The bacterial ribosome maturation factor RimM poses a problem of mixed chemistry. The site combines an exposed strand edge, acidic loops and patches of nonpolar side chains, so a binder must pair with backbone, accommodate charge and cover greasy surface all at once.

Target sequence: MDSFNSKIAKIVGFKGLKGDIKLSLETDFDLICGIKSVMLTAPISALPAESINARVDRLYCEGRLVLLKLKGFADRTACEKLLGYTVYTEKEQLRALDEDEWWIDDLIGLTVYIRHPLKIFGKVSTVYGDSNMTLAVCDKAGKEYLVPFVKALVPVVNIAEGRIEIENIPGLLDESVDDSVDESGDDSEEDQE

Starting minibinder, with a short strand followed by two helices: QPPRRNRLRLPGAKYGELRRMMEAMGVPIPGELELEEDEELSEEEEMRMIRALIDHLRREARR

This is the structural model for those sequences.
């Protein structure tokens, strides 16, 4: 069974002649600094599709560069075909998350309950993790709502049970994103709640 | 610049955590809350900030 499902980087170049591989990270370095093995996957445009398992010799920063050395890839010539490959590792090799941290991929698709009373509302359709930290939640009819990912609004996240619970406060789940997108010619002094 | 993390932290009731989230989203802090970074928000203070967040998201969605 292939457990190498955590995308961590893309190979974007090489440094020197001794097999130092330049990475563009897909995640924070502090999460991956202790990994021991990776799977390298060729771009979809490459044929035949190719995946290579490799053990990590060294993963380190040098200035702004993130550099990877792989056991068995001792010089640049051995590494050159890897340009553009995507680097995966096992989730279990990553640093353990704190109690208030979650993988975005684990949040997408969770069942959404509203509280007081507890009722199924819908599912998490997407999550903005960068500066927008917002859940997009779809109800049973497919209408989408934006929920800030904050403790006061999302008091329960339970990955093992596949659910989140949201406080249903006025204005949060009353207007879907689709309901608000009427581009009439009236200027927008119609900002009722 | 390195890619953003694929993990998400859930801010608690501490002023600094919520303020940083709101500033990153371009949401003005309601009133002038001159609180310490590690100060716990009262329920009323927290709800004011959350209201500003919700209102901002609704306004941006209508653009």
């Amino acid at each position: 069974m292939d457990s190498f499902n955590s995308k961590i980087a893309k190979i974007v170049g090489f440094k020197g002649l001794k097999g130092d591989i330049k990475l563009s990270l897909e995640t924070d370095f502090d999460l991956i600094c202790g990994i021991k093995s990776v799977m390298l996957t060729a771009p979809i445009s490459a044929l035949p599709a190719e995946s290579i398992n490799a053990r990590v010799d060294r993963l380190y920063c040098e200035g702004r560069l993130v550099l990877l050395k792989l056991k068995g890839f001792a010089d640049r010539t051995a590494c050159e075909k890897l340009l553009g490959y995507t680097v995966y590792t096992e989730k279990e090799q990553l640093r353990a998350l704190d109690e208030d941290e979650w993988w975005i991929d684990d949040l997408i698709g969770l069942t959404v309950y509203i509280r007081h009373p507890l009722k199924i509302f819908g599912k998490v359709s997407t999550v903005y993790g960068d500066s927008n930290m917002t859940l997009a939640v779809c109800d049973k009819a497919g209408k989408e709502y934006l929920v800030p990912f904050v403790k006061a609004l999302v008091p329960v996240v339970n990955i093992a049970e596949g659910r989140i619970e949201i406080e249903n406060i006025p204005g949060l789940l009353d207007e879907s994103v689709d309901d608000s997108v009427d581009e009439s010619g009236d200027d927008s002094e119609e900002d009722q709640e | 610049q390195p890619p953003r993390r694929n993990r998400l932290r859930l801010p608690g009731a501490k002023y600094g955590e919520l303020r940083r989230m709101m500033e990153a989203m371009g949401v003005p802090i309601p009133g002038e809350l001159e609180l310490e970074e590690d100060e716990e928000l009262s329920e009323e203070e927290e709800m004011r900030m959350i209201r500003a967040l919700i209102d901002h998201l609704r306004r941006e969605a209508r653009r």

Every structure and every effect on binding described here comes from a computer prediction, not an experiment. Each mutant is compared with the template, the best design so far. Swaps are always in the binder, and RimM residues are marked as the target's.

## Mutant 1

Problem: What does E46K, a charge reversal in the second helix, do to binding?

Solution: The mutant is predicted to bind more weakly. E46 only grazes target A152, yet with lysine the binder has no reliable placement. So slight a contact does not explain the loss. Glutamate stays.

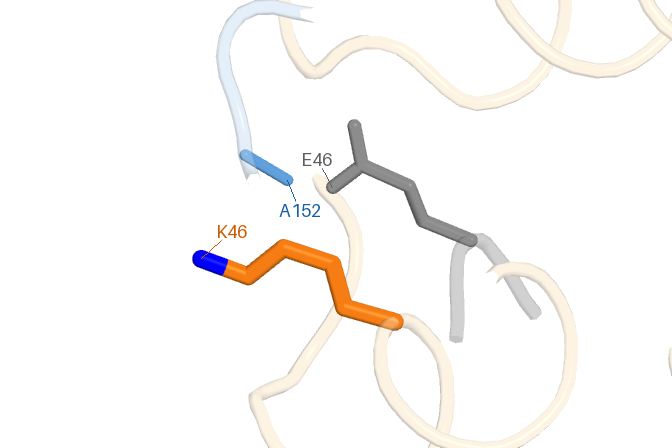
E46K near target A152, with the old side chain gray, the new one orange and target residues blue. These views use one predicted model apiece and draw its polar contacts as dashes; the description keeps to bonds found in a majority of the models.

## Mutant 2

Problem: How does R51Y, further along that helix, fare?

Solution: It is predicted to bind more tightly and becomes the template. Tyrosine keeps arginine's hydrogen bond to the backbone of target P170 and also rests against target I169 and P170, while binder I54 loses touch with target I169. The ring probably suits this nonpolar patch better than a charged group.

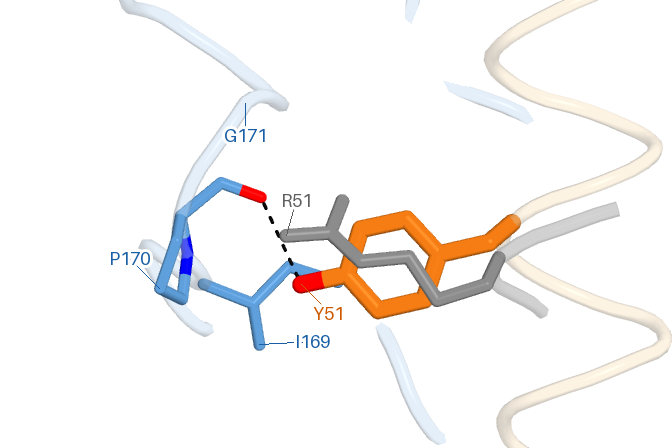
R51Y with target I169, P170 and G171.

## Mutant 3

Problem: What follows from L8K, in the binder's strand?

Solution: Predicted binding is weaker, so leucine remains. L8 pairs its backbone with target W102 and nestles against target L107, M133 and F149. Lysine touches target I104 and M133 but gives up the rest, likely because a charge is costly in such greasy surroundings.

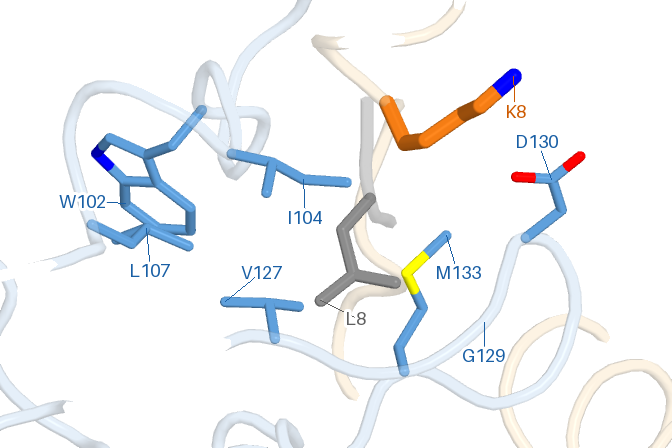
L8K among target W102, I104, L107 and M133.

## Mutant 4

Problem: How does E46A, which leaves just a methyl group, compare?

Solution: This mutant is predicted to bind far worse and is dropped. The faint contact with target A152 disappears, hardly enough to explain the result. Since lysine also loses here, glutamate may help through longer-range electrostatics or by steadying the binder's fold.

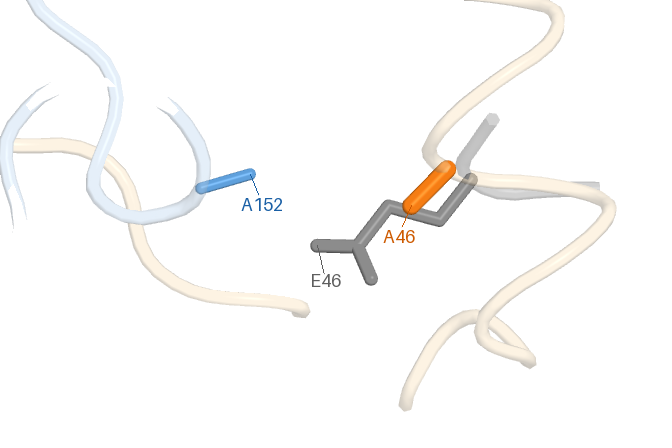
E46A beside target A152.

## Mutant 5

Problem: What happens with I54F, in the second helix?

Solution: Much weaker binding is predicted, and isoleucine stays. I54 fits against target P148 and L172, whereas the phenylalanine mutant finds no dependable pose. The ring may be too large or the wrong shape for that space.

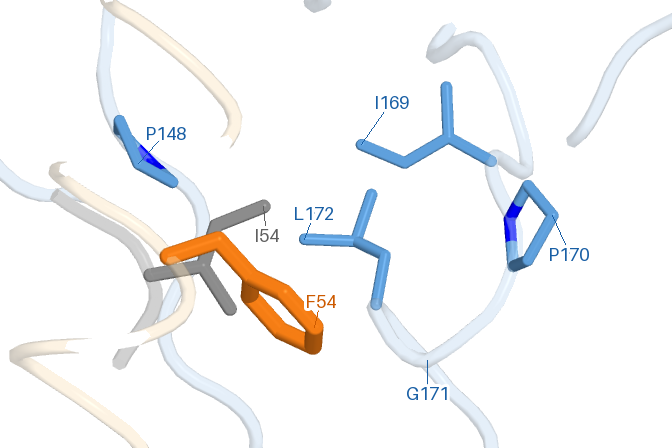
I54F with target P148, I169 and L172.

## Mutant 6

Problem: What is the effect of L10W, just past the strand?

Solution: The mutant is predicted to bind worse, so leucine is kept. Tryptophan retains leucine's backbone bond to target D100 and its packing on target W102, F149, V150 and K151. It even reaches target P155 and hydrogen-bonds to the backbone of target V154. However, binder P11 loses its backbone bond to target K151, suggesting that the bulk displaces the loop.

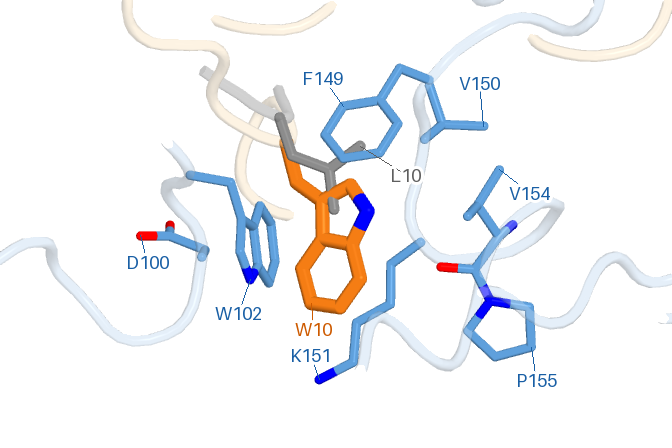
L10W among target W102, F149, K151, V154 and P155.

## Mutant 7

Problem: Does L53R, in the second helix, help or hurt?

Solution: It is predicted to bind more weakly and is set aside. Arginine still lies on target P148 and adds hydrogen bonds to the backbone of target N132 and M133. But binder P11, M21 and L57 lose contacts with target K151, V150 and T134, respectively. The new bonds apparently do not repay the disturbance.

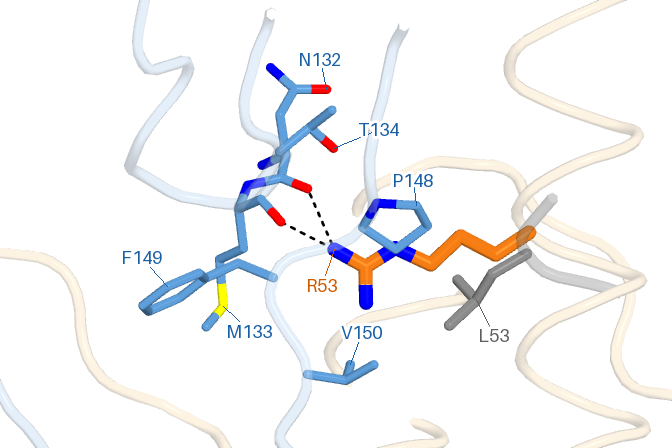
L53R with target N132, M133 and P148.

## Mutant 8

Problem: How do L8F in the strand and I54R and L57F in the second helix perform together?

Solution: The combination is predicted to bind far worse and is discarded. No trustworthy pose remains. All three original side chains sit on nonpolar surface, with L57 against target T134, L146 and P148. Added bulk or buried charge could be responsible, but no single swap can be blamed.

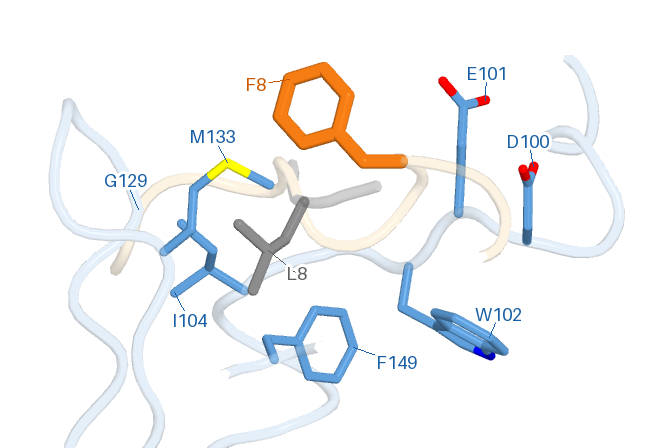
L8F, with the mutant laid onto the template's pose, near target W102, I104, M133 and F149.

## Mutant 9

Problem: What comes of Q1N and R4Q in the N-terminal tail, with L53P in the second helix?

Solution: Predicted binding is much weaker, and the template stands. The model cannot place this mutant with confidence. Q1 and R4 have no lasting target contacts in the template, while L53 rests on target P148. Proline tends to break helices, making it the likeliest cause, though it is not tested alone.

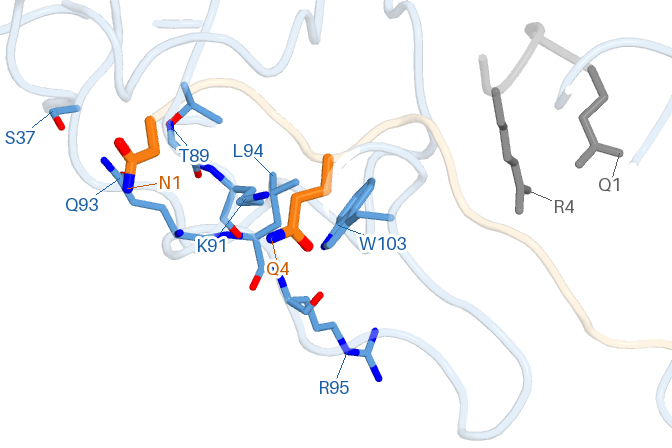
R4Q and Q1N, with the mutant laid onto the template's pose, near target E90, K91, R95 and W103.

## Mutant 10

Problem: What about R4H in the tail, with L57Y and A61V in the second helix?

Solution: This mutant is predicted to bind far more weakly and is not kept. Tyrosine preserves leucine's packing, adds target V147 and hydrogen-bonds to target T134. Valine, however, loses alanine's contact with target V177, and position 4 stays unengaged. Binder I54 also leaves target P148, and binder P11 loses its bond to target K151. Larger side chains may shift the helix, but the swaps' effects cannot be separated.

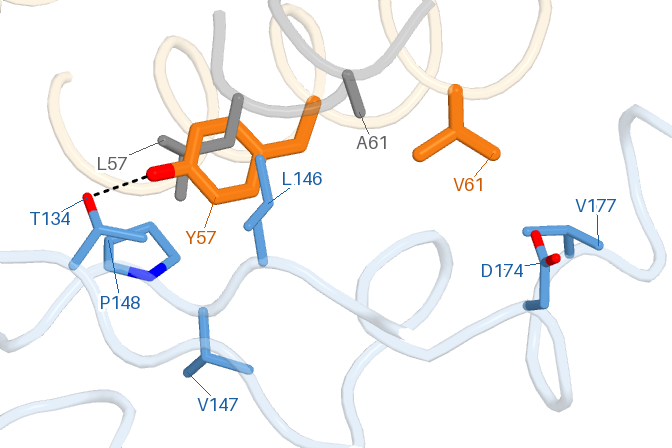
L57Y and A61V with target T134, L146, P148 and V177.

## Mutant 11

Problem: How does R5S, in the tail, change things?

Solution: The mutant is predicted to bind better and is the new template. R5 has no stable partner, whereas S5 hydrogen-bonds through its backbone to target D130, and binder R7 gains packing on target E101. The small residue may let the tail settle closer.

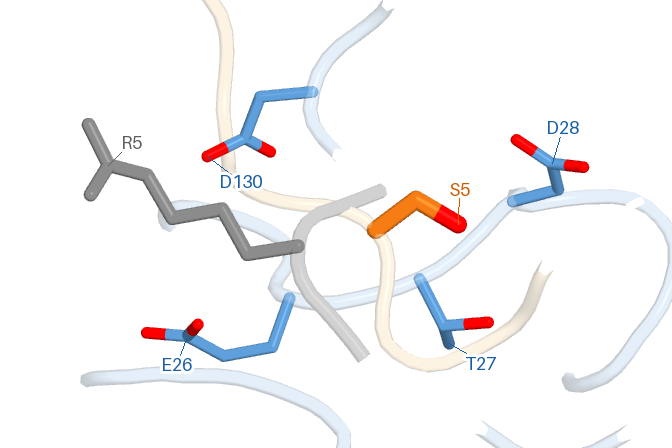
R5S with target E26, D28 and D130.

## Mutant 12

Problem: What does I54V, the removal of a single carbon, do?

Solution: It is predicted to bind far worse, so isoleucine stays. Valine still touches target P148 and L172 but not I169, which I54 reaches in this template. Binder Y51 also loses its hydrogen bond to target P170. Taken with the phenylalanine result, this suggests a space closely matched to isoleucine.

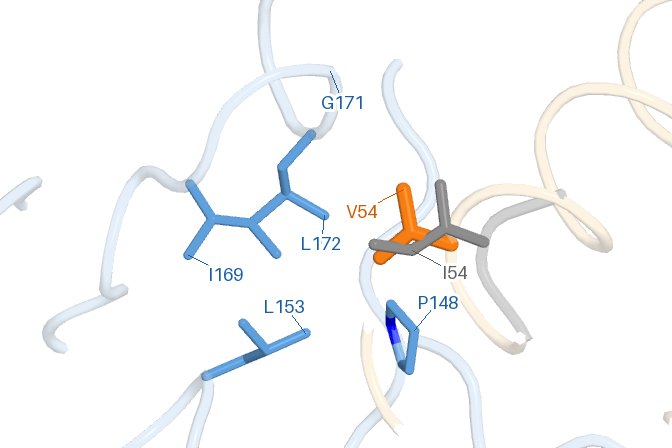
I54V with target P148, I169 and L172.

## Mutant 13

Problem: How does the tail swap P3L fare?

Solution: Predicted binding is about the same, and proline is retained. Neither side chain holds a consistent target contact, which probably explains the indifference. A salt bridge appears between binder R58 and target E175 without evident benefit.

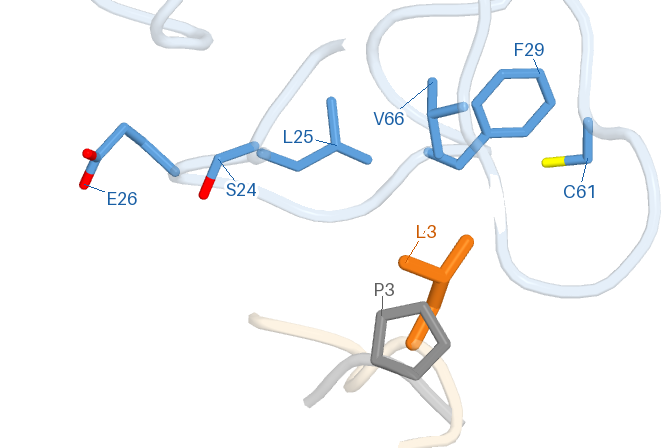
P3L near target L25, F29 and C61.

## Mutant 14

Problem: What results from L8I in the strand, P11I in the following loop and L18Y in the first helix?

Solution: Together they are predicted to bind more tightly, and all enter the template. I8 keeps its backbone bond to target W102 and trades target L107 for I104, V127 and N132. Unlike proline, I11 has a backbone NH, and it bonds to target F149 as well as K151. Y18 rests on target V150, as leucine does. The extra backbone pairing is a plausible cause, but no swap is isolated.

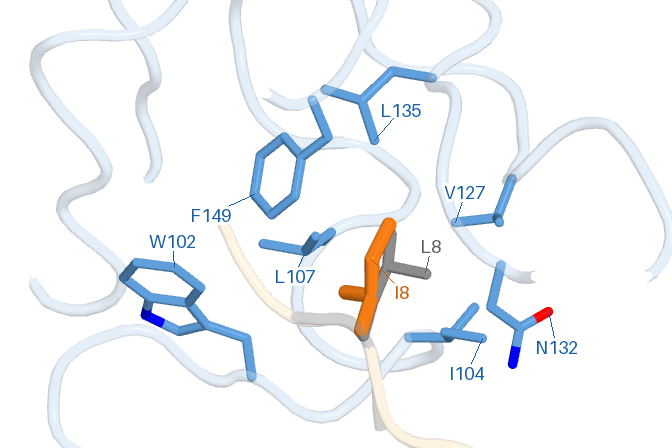
L8I among target W102, I104, V127, N132 and F149.

## Mutant 15

Problem: What happens when I11V shortens that loop residue?

Solution: The mutant is predicted to bind about as well, so the template is unchanged. Valine keeps the backbone bonds to target F149 and K151 and the packing on target V150. Isoleucine's extra carbon seems dispensable here.

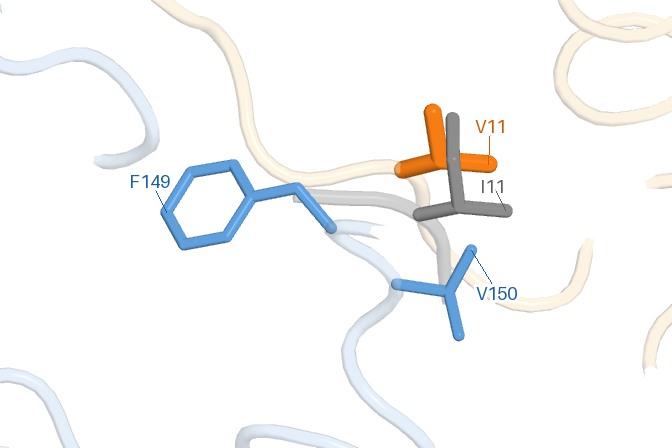
I11V with target F149 and V150.

## Mutant 16

Problem: What is the effect of R9W, in the strand?

Solution: No real change in binding is predicted, and arginine stays. Tryptophan replaces salt bridges to target D98 and E101 with packing on those same residues, while binder N6 and R7 lose hydrogen bonds to target D30. The new packing may offset the lost polar contacts.

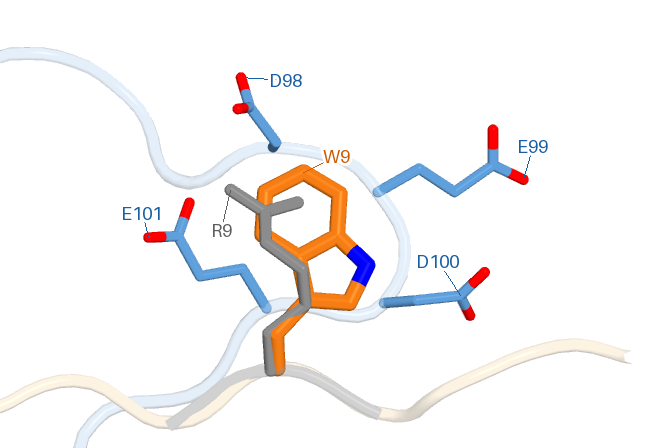
R9W with target D98, D100 and E101.

## What RimM wants from a binder

The best design is mutant 14, carrying R5S, L8I, P11I, L18Y and R51Y. Its modelled interface is confident, and it is predicted to bind far better than the start.

Final sequence: QPPRSNRIRLIGAKYGEYRRMMEAMGVPIPGELELEEDEELSEEEEMRMIYALIDHLRREARR

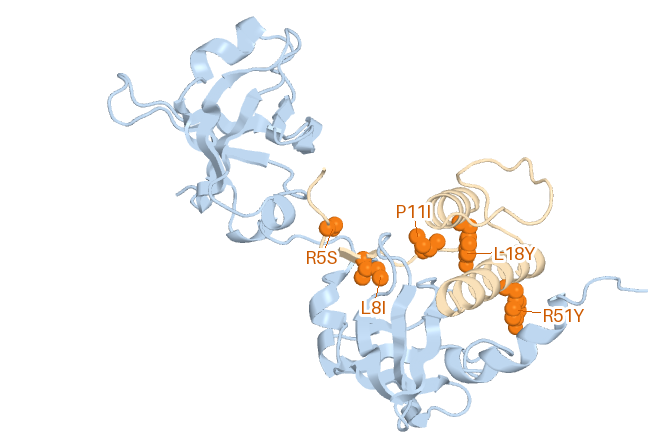
The final complex, with the target pale blue, the binder pale orange and side chains that differ from the start as orange spheres.

The predictions favor a binder whose residues 6 to 11 pair with the target's backbone, especially at W102, F149 and K151. Binder positions 8 and 10 suit medium aliphatic side chains, and position 11 takes isoleucine or valine. Serine is preferred over arginine at binder position 5, while positions 3 and 9 tolerate the swaps tried.

In the second helix, the predictions favor glutamate at 46, for unclear reasons, and tyrosine at 51 against target I169 and P170. Around target P148 they favor leucine at 53, isoleucine at 54 and, less certainly, leucine at 57. They argue against positive charge at 8, 46 or 53, a large ring at 10 or 54, and trimming 46 or 54. New contacts appear to be worth little when they unseat existing ones.